Client: Which surface does this nanobody cover on its target, an XMAP215/Dis1/CLASP TOG domain-containing protein from Pentapetalae?

Target: MHFCLKKTCFIFERMSKIMKEHKNPKVLSEGLLWMVSAVDDFGVAHLKLKDVIDFCKDTGLQSSAAATRNATIKLIGASHKFVGPDIKAFLSDVKPALLSAVEAECEKNPFEVHVHTDR

Starting nanobody: QVQLVESGGGLVQAGGSLRLSCAASGFTFENNVMHWYRQAPGKEREWVAAIYPLAGTTHYADSVKGRFTISRDNAKNTVYLQMNSLKPEDTAVYYCNVVIYYSRRSRENYWGQGTQVTVSS

The two are predicted to dock like this:
């Protein structure tokens, strides 16, 4: 039996469902905001983070619905607190206006340096 | 439970090369910054290199830039340190390290047992 924290299993299952149902803009927007709360509370250690950020880049940020784009930007910002500036490098091919909004949100969610000699 | 197991250390002459490996388990490897540290006898443990999870951005201590390369293989849950142009001052126990954030209020710092690298003149 694989070790699985009950909260982390629930988070993985719910995130998978949200990404599968992304065609419904209202469900997607609400799901993304729930994911922001999950990241704020539980960090990113138990997530398939690359899959989530790929979804943000390829679907969430490309949405015609402003609520979905805004929720996506918040999720990227919340993730930045834990993984730092690499998330911005991963998104560097995003359109300039969207990248500017992402960068502004990341500034609201500062990363604490965890590499002691990198300054 | 988190485990980090280093291997690949040994004795090598100055100018030589070694490749260290760190096999990781018990956490979502692909989400985390991975680090190498080293500790020479009688000295404090010092940071050597880091590799970030998403874009694979790398960082190095000034003392090893241009000689050491950190890399990762997420499919194998393994981080590597390729050490070239080795010098006697690179002699140390090398440690794999990860800091895991379980929440905004909970982080844990994990270390392997280390692997000895000895560079003879």
């Amino acid at each position: 039996m694989h070790f699985c924290l009950k909260k982390t299993c629930f988070i993985f299952e719910r995130m998978s469902k949200i990404m599968k149902e992304h065609k419904n803009p209202k469900v997607l927007s609400e799901g993304l905001l729930w994911m922001v709360s999950a990241v704020d509370d539980f960090g990113v250690a138990h997530l398939k983070l690359k899959d989530v950020i790929d979804f943000c880049k390829d679907t969430g940020l490309q949405s015609s619905a402003a609520a979905t784009r805004n929720a996506t930007i918040k999720l990227i910002g919340a993730s930045h607190k834990f993984v730092g500036p690499d998330i911005k490098a991963f998104l560097s091919d995003v359109k300039p206006a969207l990248l500017s909004a992402v960068e502004a949100e990341c500034e609201k969610n500062p990363f604490e340096v965890h590499v002691h000699t990198d300054r | 439970q988190v485990q980090l197991v280093e291997s690949g250390g040994g004795l090598v002459q100055a100018g030589g090369s070694l490749r260290l490996s760190c096999a990781a388990s018990g956490f979502t490897f692909e989400n985390n910054v991975m680090h190498w540290y080293r500790q020479a006898p009688g000295k404090e443990r010092e940071w050597v290199a880091a590799i970030y999870p998403l874009a694979g951005t790398t960082h190095y201590a000034d003392s090893v830039k241009g000689r050491f390369t950190i890399s990762r293989d997420n499919a194998k849950n393994t981080v590597y340190l390729q050490m070239n142009s080795l010098k006697p001052e690179d002699t140390a126990v090398y440690y794999c390290n990860v800091v895991i954030y379980y929440s905004r209020r909970s982080r844990e710092n994990y270390w392997g047992q280390g692997t000895q690298v000895t560079v003879s003149s």

Consultant: It covers several helical stretches and neighbouring loops, where hydrophobic and charged residues mix. All structures and changes in binding here are computed, not measured. Numbering is sequential along each chain, without an antibody scheme. Each mutant carries nanobody substitutions and is compared with its parent, the best design so far.

Client: What about leucine 54 to glycine with arginine 104 to lysine?

Consultant: In CDR2, Leu54 nestles among target Leu49, Lys50, Ile87 and Phe90, its backbone hydrogen-bonding to Asp86. In CDR3, Arg104 forms a salt bridge with target Asp41. The mutant ranks far lower and cannot be placed reliably. Lost hydrophobic packing is plausible, but neither substitution is isolated.

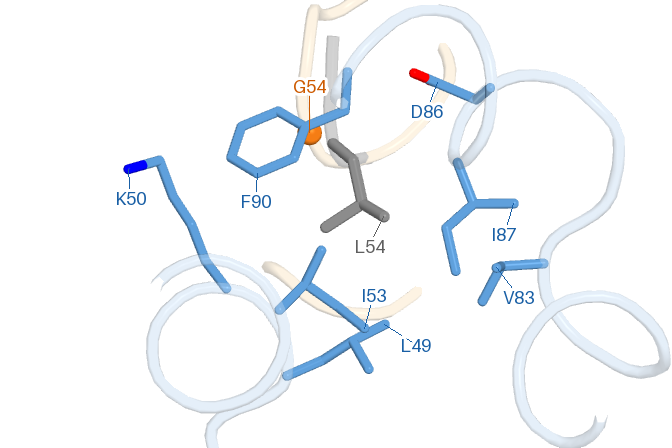
Leucine 54 to glycine is overlaid on the parent's pose, old side chain gray, new residue orange, and target residues including Leu49, Ile87 and Phe90 blue. Each close-up shows one of several predicted models, with close polar atoms joined by dashes; the text goes by what most predictions agree on, which may be fewer bonds.

Client: And tyrosine 52 to arginine?

Consultant: Tyr52, in CDR2, rests against target Asp86. The substitution is predicted to be very harmful. No dependable pose emerges, but an opposite charge apparently cannot replace the ring's packing.

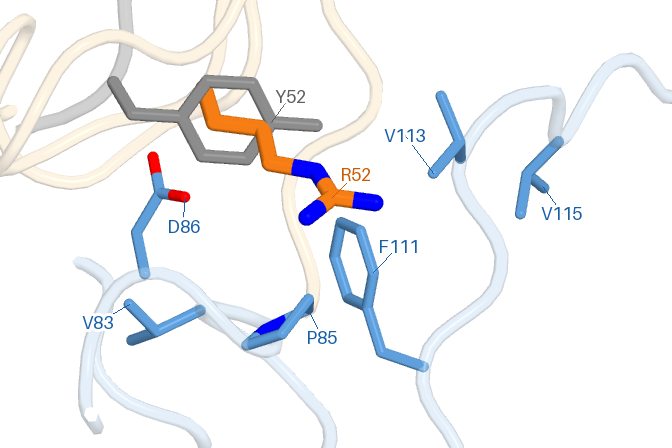
Tyrosine 52 to arginine appears with target Val83, Asp86 and Phe111.

Client: Tyrosine 52 to histidine?

Consultant: This changes the same ring beside target Asp86 and ranks worse. Placement is uncertain; histidine may be too small and polar to stand in for tyrosine.

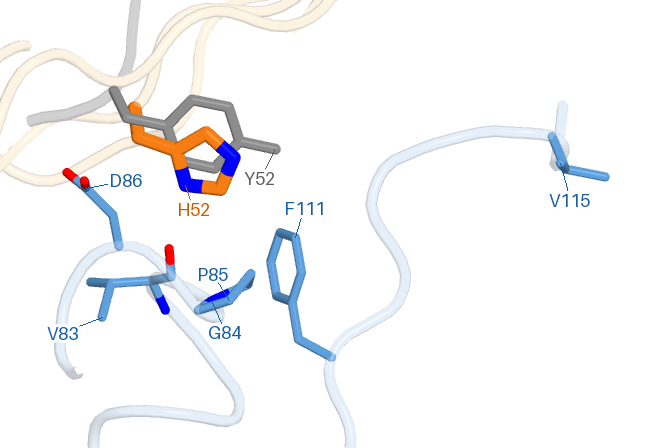
Tyrosine 52 to histidine is shown with target Val83, Asp86 and Phe111.

Client: How about asparagine 31 to tryptophan with alanine 50 to tyrosine?

Consultant: Asn31, in CDR1, hydrogen-bonds to the target backbone at Val44, Leu47 and Leu49, also leaning on Leu49. Ala50, in CDR2, has no stable contact. The pair ranks far worse, with no trustworthy pose. Either bulky replacement could cause crowding.

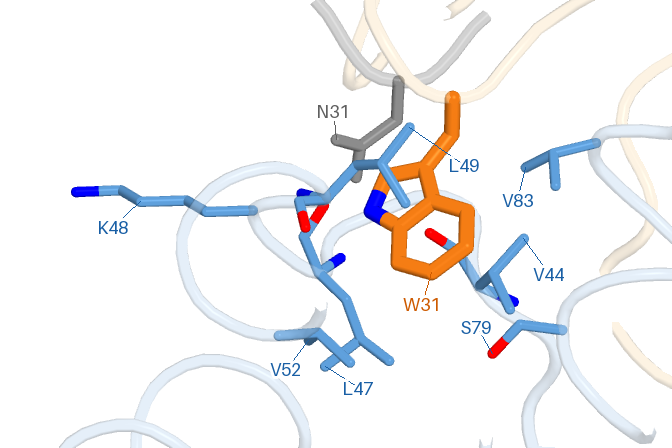
Asparagine 31 to tryptophan appears with target Val44, Leu47 and Leu49.

Client: Alanine 55 to glycine?

Consultant: Ala55, in CDR2, lies against target Ala89 and Phe90, and its backbone hydrogen-bonds to Asp86. Glycine ranks lower. The pose is unresolved, but removing the methyl probably costs packing and loosens the loop.

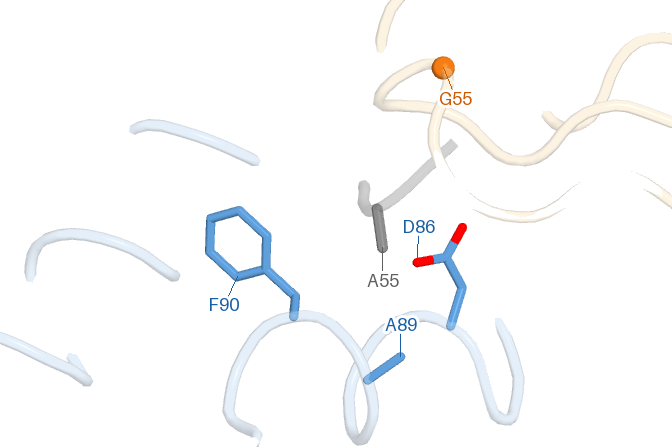
Alanine 55 to glycine is overlaid on the parent's pose beside target Asp86, Ala89 and Phe90.

Client: What of threonine 57 to glutamine with arginine 104 to proline?

Consultant: Thr57, in CDR2, grazes target Asp86 and Ala89, while Arg104 pairs with target Asp41. The combination is predicted to be harmless, without gain, so the parent stays. Gln57 sits more fully against the same residues, and Pro104 meets target Asp40 and Phe82. New packing may offset the lost salt bridge, or that bridge may contribute little.

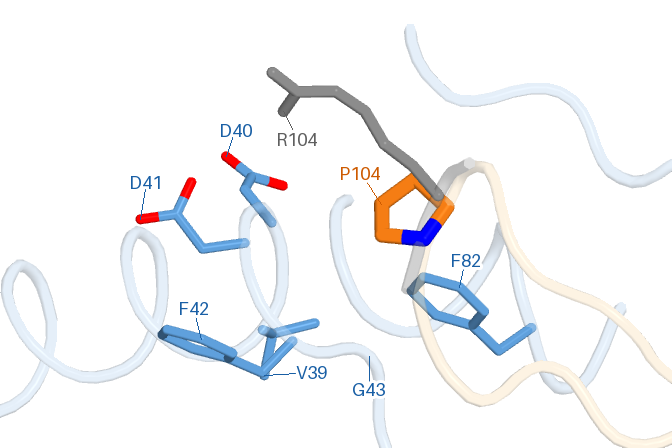
Arginine 104 to proline is drawn with target Asp40, Asp41 and Phe82.

Client: Leucine 54 to glutamine?

Consultant: Leu54 occupies the pocket lined by target Leu49, Ile87 and Phe90. This mutant ranks far lower and lacks a reliable pose. Glutamine is roughly leucine's size, so polarity is the likely problem.

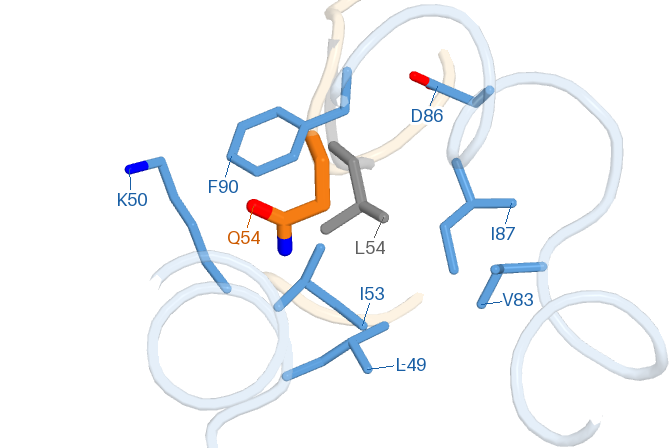
Leucine 54 to glutamine is overlaid on the parent's pose among target Leu49, Ile87 and Phe90.

Client: And leucine 54 to serine with glycine 56 to aspartate?

Consultant: Leu54 fills that pocket, and nearby Gly56 brushes target Asp86. Together the substitutions are predicted to be very harmful, and placement is doubtful. Serine may underfill the pocket and aspartate may repel Asp86, but their effects cannot be separated.

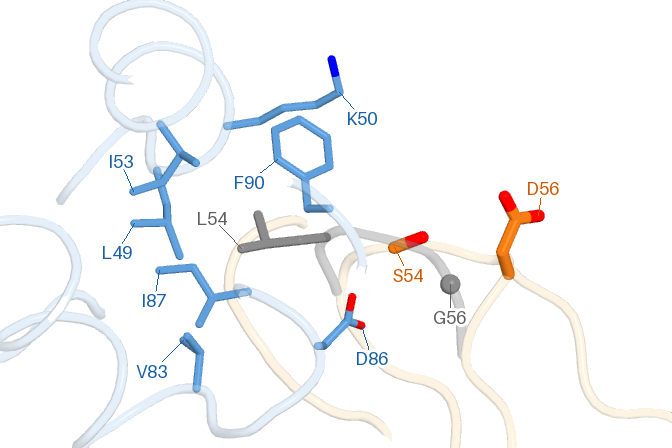
Leucine 54 to serine and glycine 56 to aspartate are overlaid on the parent's pose near target Leu49, Asp86 and Phe90.

Client: Tyrosine 101 to phenylalanine with serine 103 to glutamine?

Consultant: These CDR3 residues contact target Phe82 and Phe42, respectively. The ranking hardly moves, and neither is kept. Phe101 holds target Phe82 and adds Val113, Gln103 only skims target Asp41 and Phe42, and nanobody Tyr102 leaves target His46. Gains and losses may cancel.

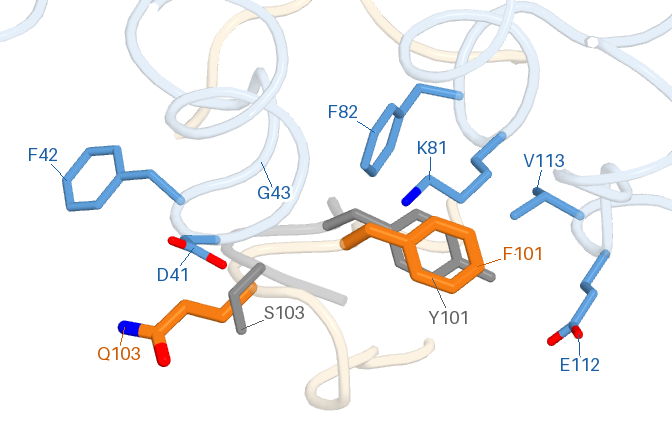
Tyrosine 101 to phenylalanine and serine 103 to glutamine appear with target Phe42, Phe82 and Val113.

Client: What about leucine 54 to phenylalanine?

Consultant: Replacing the leucine among target Leu49, Ile87 and Phe90 with a ring ranks worse. No pose is dependable, but the pocket seems to select for shape as well as hydrophobicity.

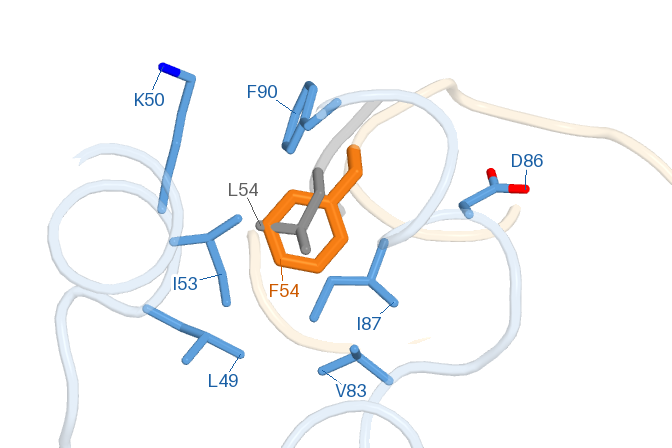
Leucine 54 to phenylalanine is shown with target Leu49, Ile87 and Phe90.

Client: Valine 33 to isoleucine?

Consultant: Val33, in CDR1, makes no lasting target contact. The mutant ranks higher and becomes the parent. Ile33 reaches target Phe111, its extra carbon probably closing a small hydrophobic gap.

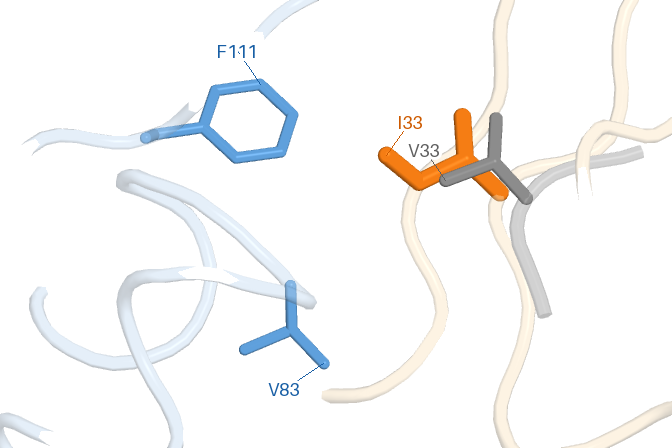
Valine 33 to isoleucine appears with target Val83 and Phe111.

Client: Asparagine 31 to serine with asparagine 32 to serine?

Consultant: Asn31 bonds to the backbone of target Val44, Leu47 and Leu49; its neighbour Asn32 has no consistent partner. The pair is predicted to be helpful, and both carry forward. Ser31 keeps the bonds to Leu47 and Leu49, and Ser32 grazes target Ala45. Nanobody His35 gains contact with target Val115, while nanobody Thr57 loses a backbone hydrogen bond to target Asp86 and nanobody Ser103 eases off target Phe42. Smaller side chains may fit better, though the contacts offer no clear explanation and neither serine earns individual credit.

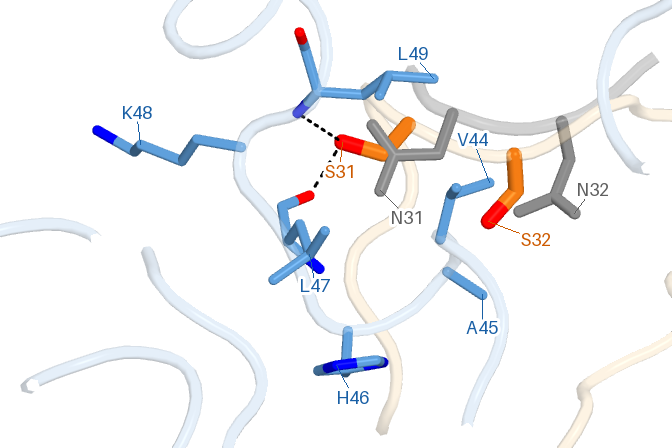
Asparagine 31 to serine and asparagine 32 to serine are drawn with target Ala45, Leu47 and Leu49.

Client: And valine 99 to isoleucine?

Consultant: Val99, in CDR3, lightly touches target His114. The mutant ranks about level with the parent, which stays. Ile99 makes the same glancing contact, apparently adding nothing.

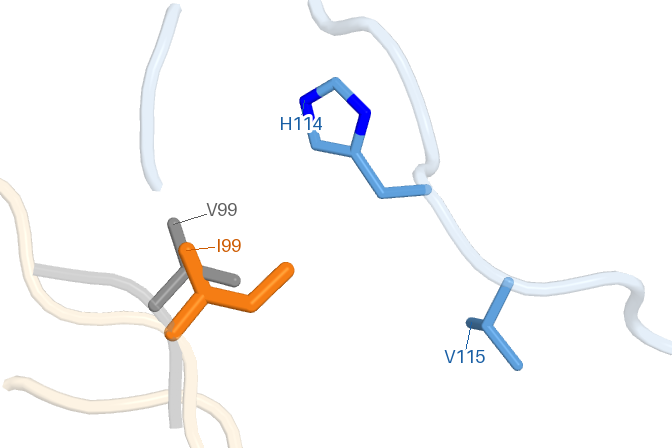
Valine 99 to isoleucine appears with target His114 and Val115.

Client: Glycine 26 to alanine?

Consultant: Gly26, in CDR1, just reaches target Phe3. The substitution is predicted to be harmless but is not kept. Ala26 has no persistent contact, suggesting a peripheral position.

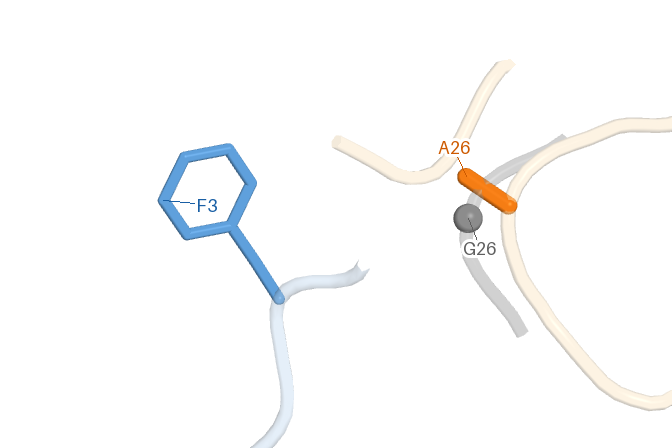
Glycine 26 to alanine is shown with target Phe3.

Client: What does alanine 55 to glycine do in this parent?

Consultant: Ala55 still meets target Ala89 and Phe90 and bonds to Asp86. The mutant ranks far lower. Gly55 merely brushes Asp86 and the nanobody shifts, gaining contacts with target Ala45, Val83 and Gly84 while its own Ile33, His35 and Tyr52 lose their previous partners. Both glycine results suggest that the methyl helps seat CDR2.

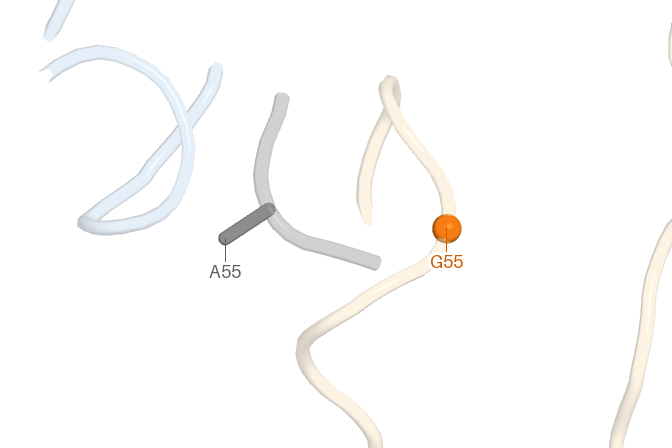
Alanine 55 to glycine is shown with the parent overlaid on the new pose and no target residue close enough to draw.

Client: Isoleucine 33 to arginine with serine 103 to glycine?

Consultant: Ile33 rests on target Phe111, and Ser103 skims target Asp41 and Phe42. This pair ranks far worse. Arg33 instead hydrogen-bonds to the backbone of target Glu112, while Gly103 keeps the faint contacts. Despite new packing elsewhere, nanobody Leu54 loses its bond to target Asp86, and nanobody Ala55 leaves target Ala89 and Phe90. Arginine may unseat CDR2, though glycine's flexibility could contribute.

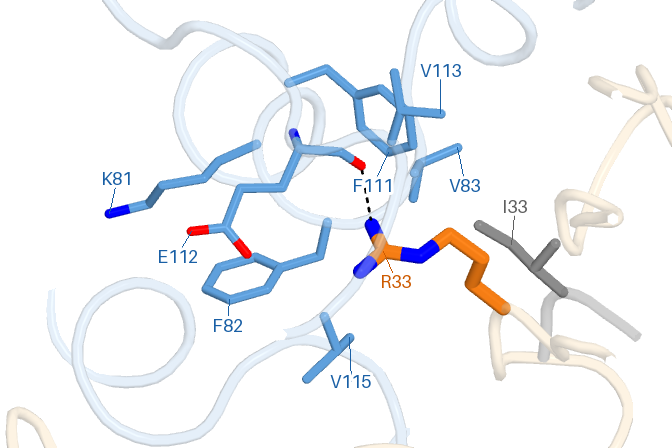
Isoleucine 33 to arginine appears with target Phe111 and Glu112.

Client: How about arginine 104 to glutamate?

Consultant: Arg104 engages target Asp41 through packing, a salt bridge and a hydrogen bond between backbones. The charge reversal ranks better and joins the parent. Glu104 lies against target Lys81 and forms a salt bridge with it, while nanobody His35 leaves target Val115. With both charges available on this surface, Lys81 may be the better-placed partner.

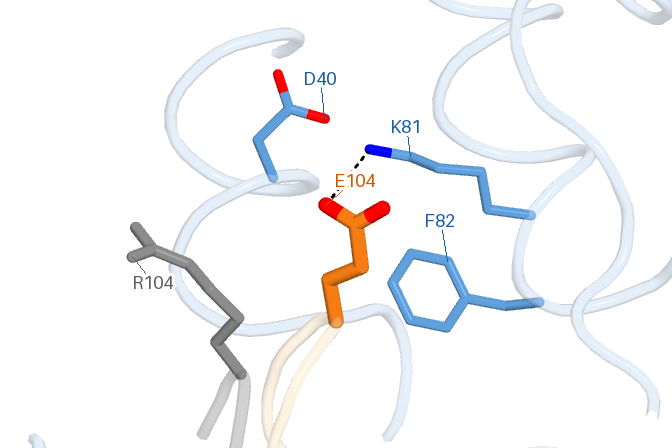
Arginine 104 to glutamate is shown with the parent overlaid on the new pose, near target Asp40, Lys81 and Phe82.

Client: And valine 99 to isoleucine in this parent?

Consultant: Val99 now has no stable target contact. The ranking is essentially unchanged, so valine stays. Ile99 does settle against target His114, but that contact seems to be worth little.

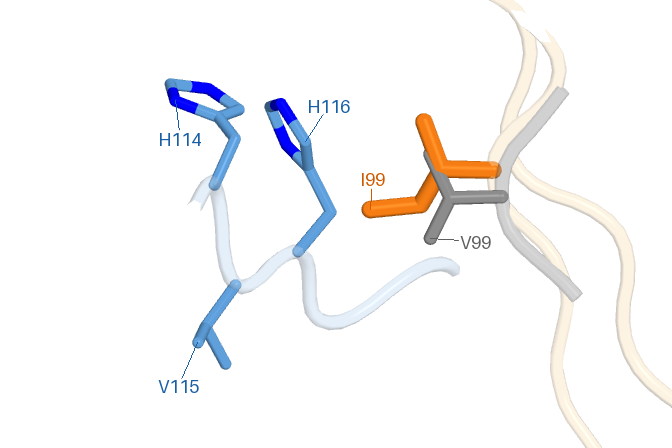
Valine 99 to isoleucine is drawn with target His114, Val115 and His116.

Client: Which design ranks highest overall?

Consultant: The one combining valine 33 to isoleucine, asparagine 31 to serine, asparagine 32 to serine and arginine 104 to glutamate. It ranks far higher than the start, with moderate confidence in its predicted interface.

Final nanobody: QVQLVESGGGLVQAGGSLRLSCAASGFTFESSIMHWYRQAPGKEREWVAAIYPLAGTTHYADSVKGRFTISRDNAKNTVYLQMNSLKPEDTAVYYCNVVIYYSERSRENYWGQGTQVTVSS

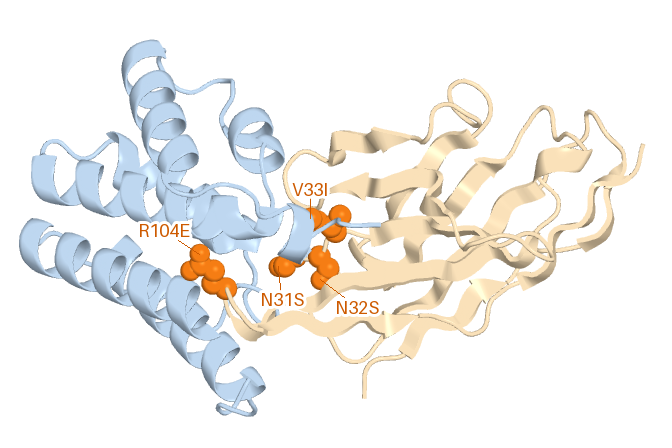
The final complex shows the target in pale blue and the nanobody in pale orange, with side chains that differ from the start as orange spheres.

Client: So what does this target want from a binder?

Consultant: The predictions favor a CDR2 anchor: leucine at 54 among target Leu49, Ile87 and Phe90, alanine at 55 against target Ala89 and Phe90, and tyrosine at 52 beside target Asp86, which also takes hydrogen bonds from this loop.

Around that anchor, they favor isoleucine at 33 against target Phe111, small polar serines together at 31 and 32, and an acidic residue at 104 facing target Lys81. Nanobody Thr28, Tyr101 and Tyr102 also make contacts, although no mutant isolates their value.

They argue against polar or aromatic replacements at 54, glycine at 55, and arginine or histidine at 52. Bulk at 31 or 50 and arginine at 33 are suspect, but only from paired substitutions. Small enlargements at 26 and 99 bring no predicted benefit.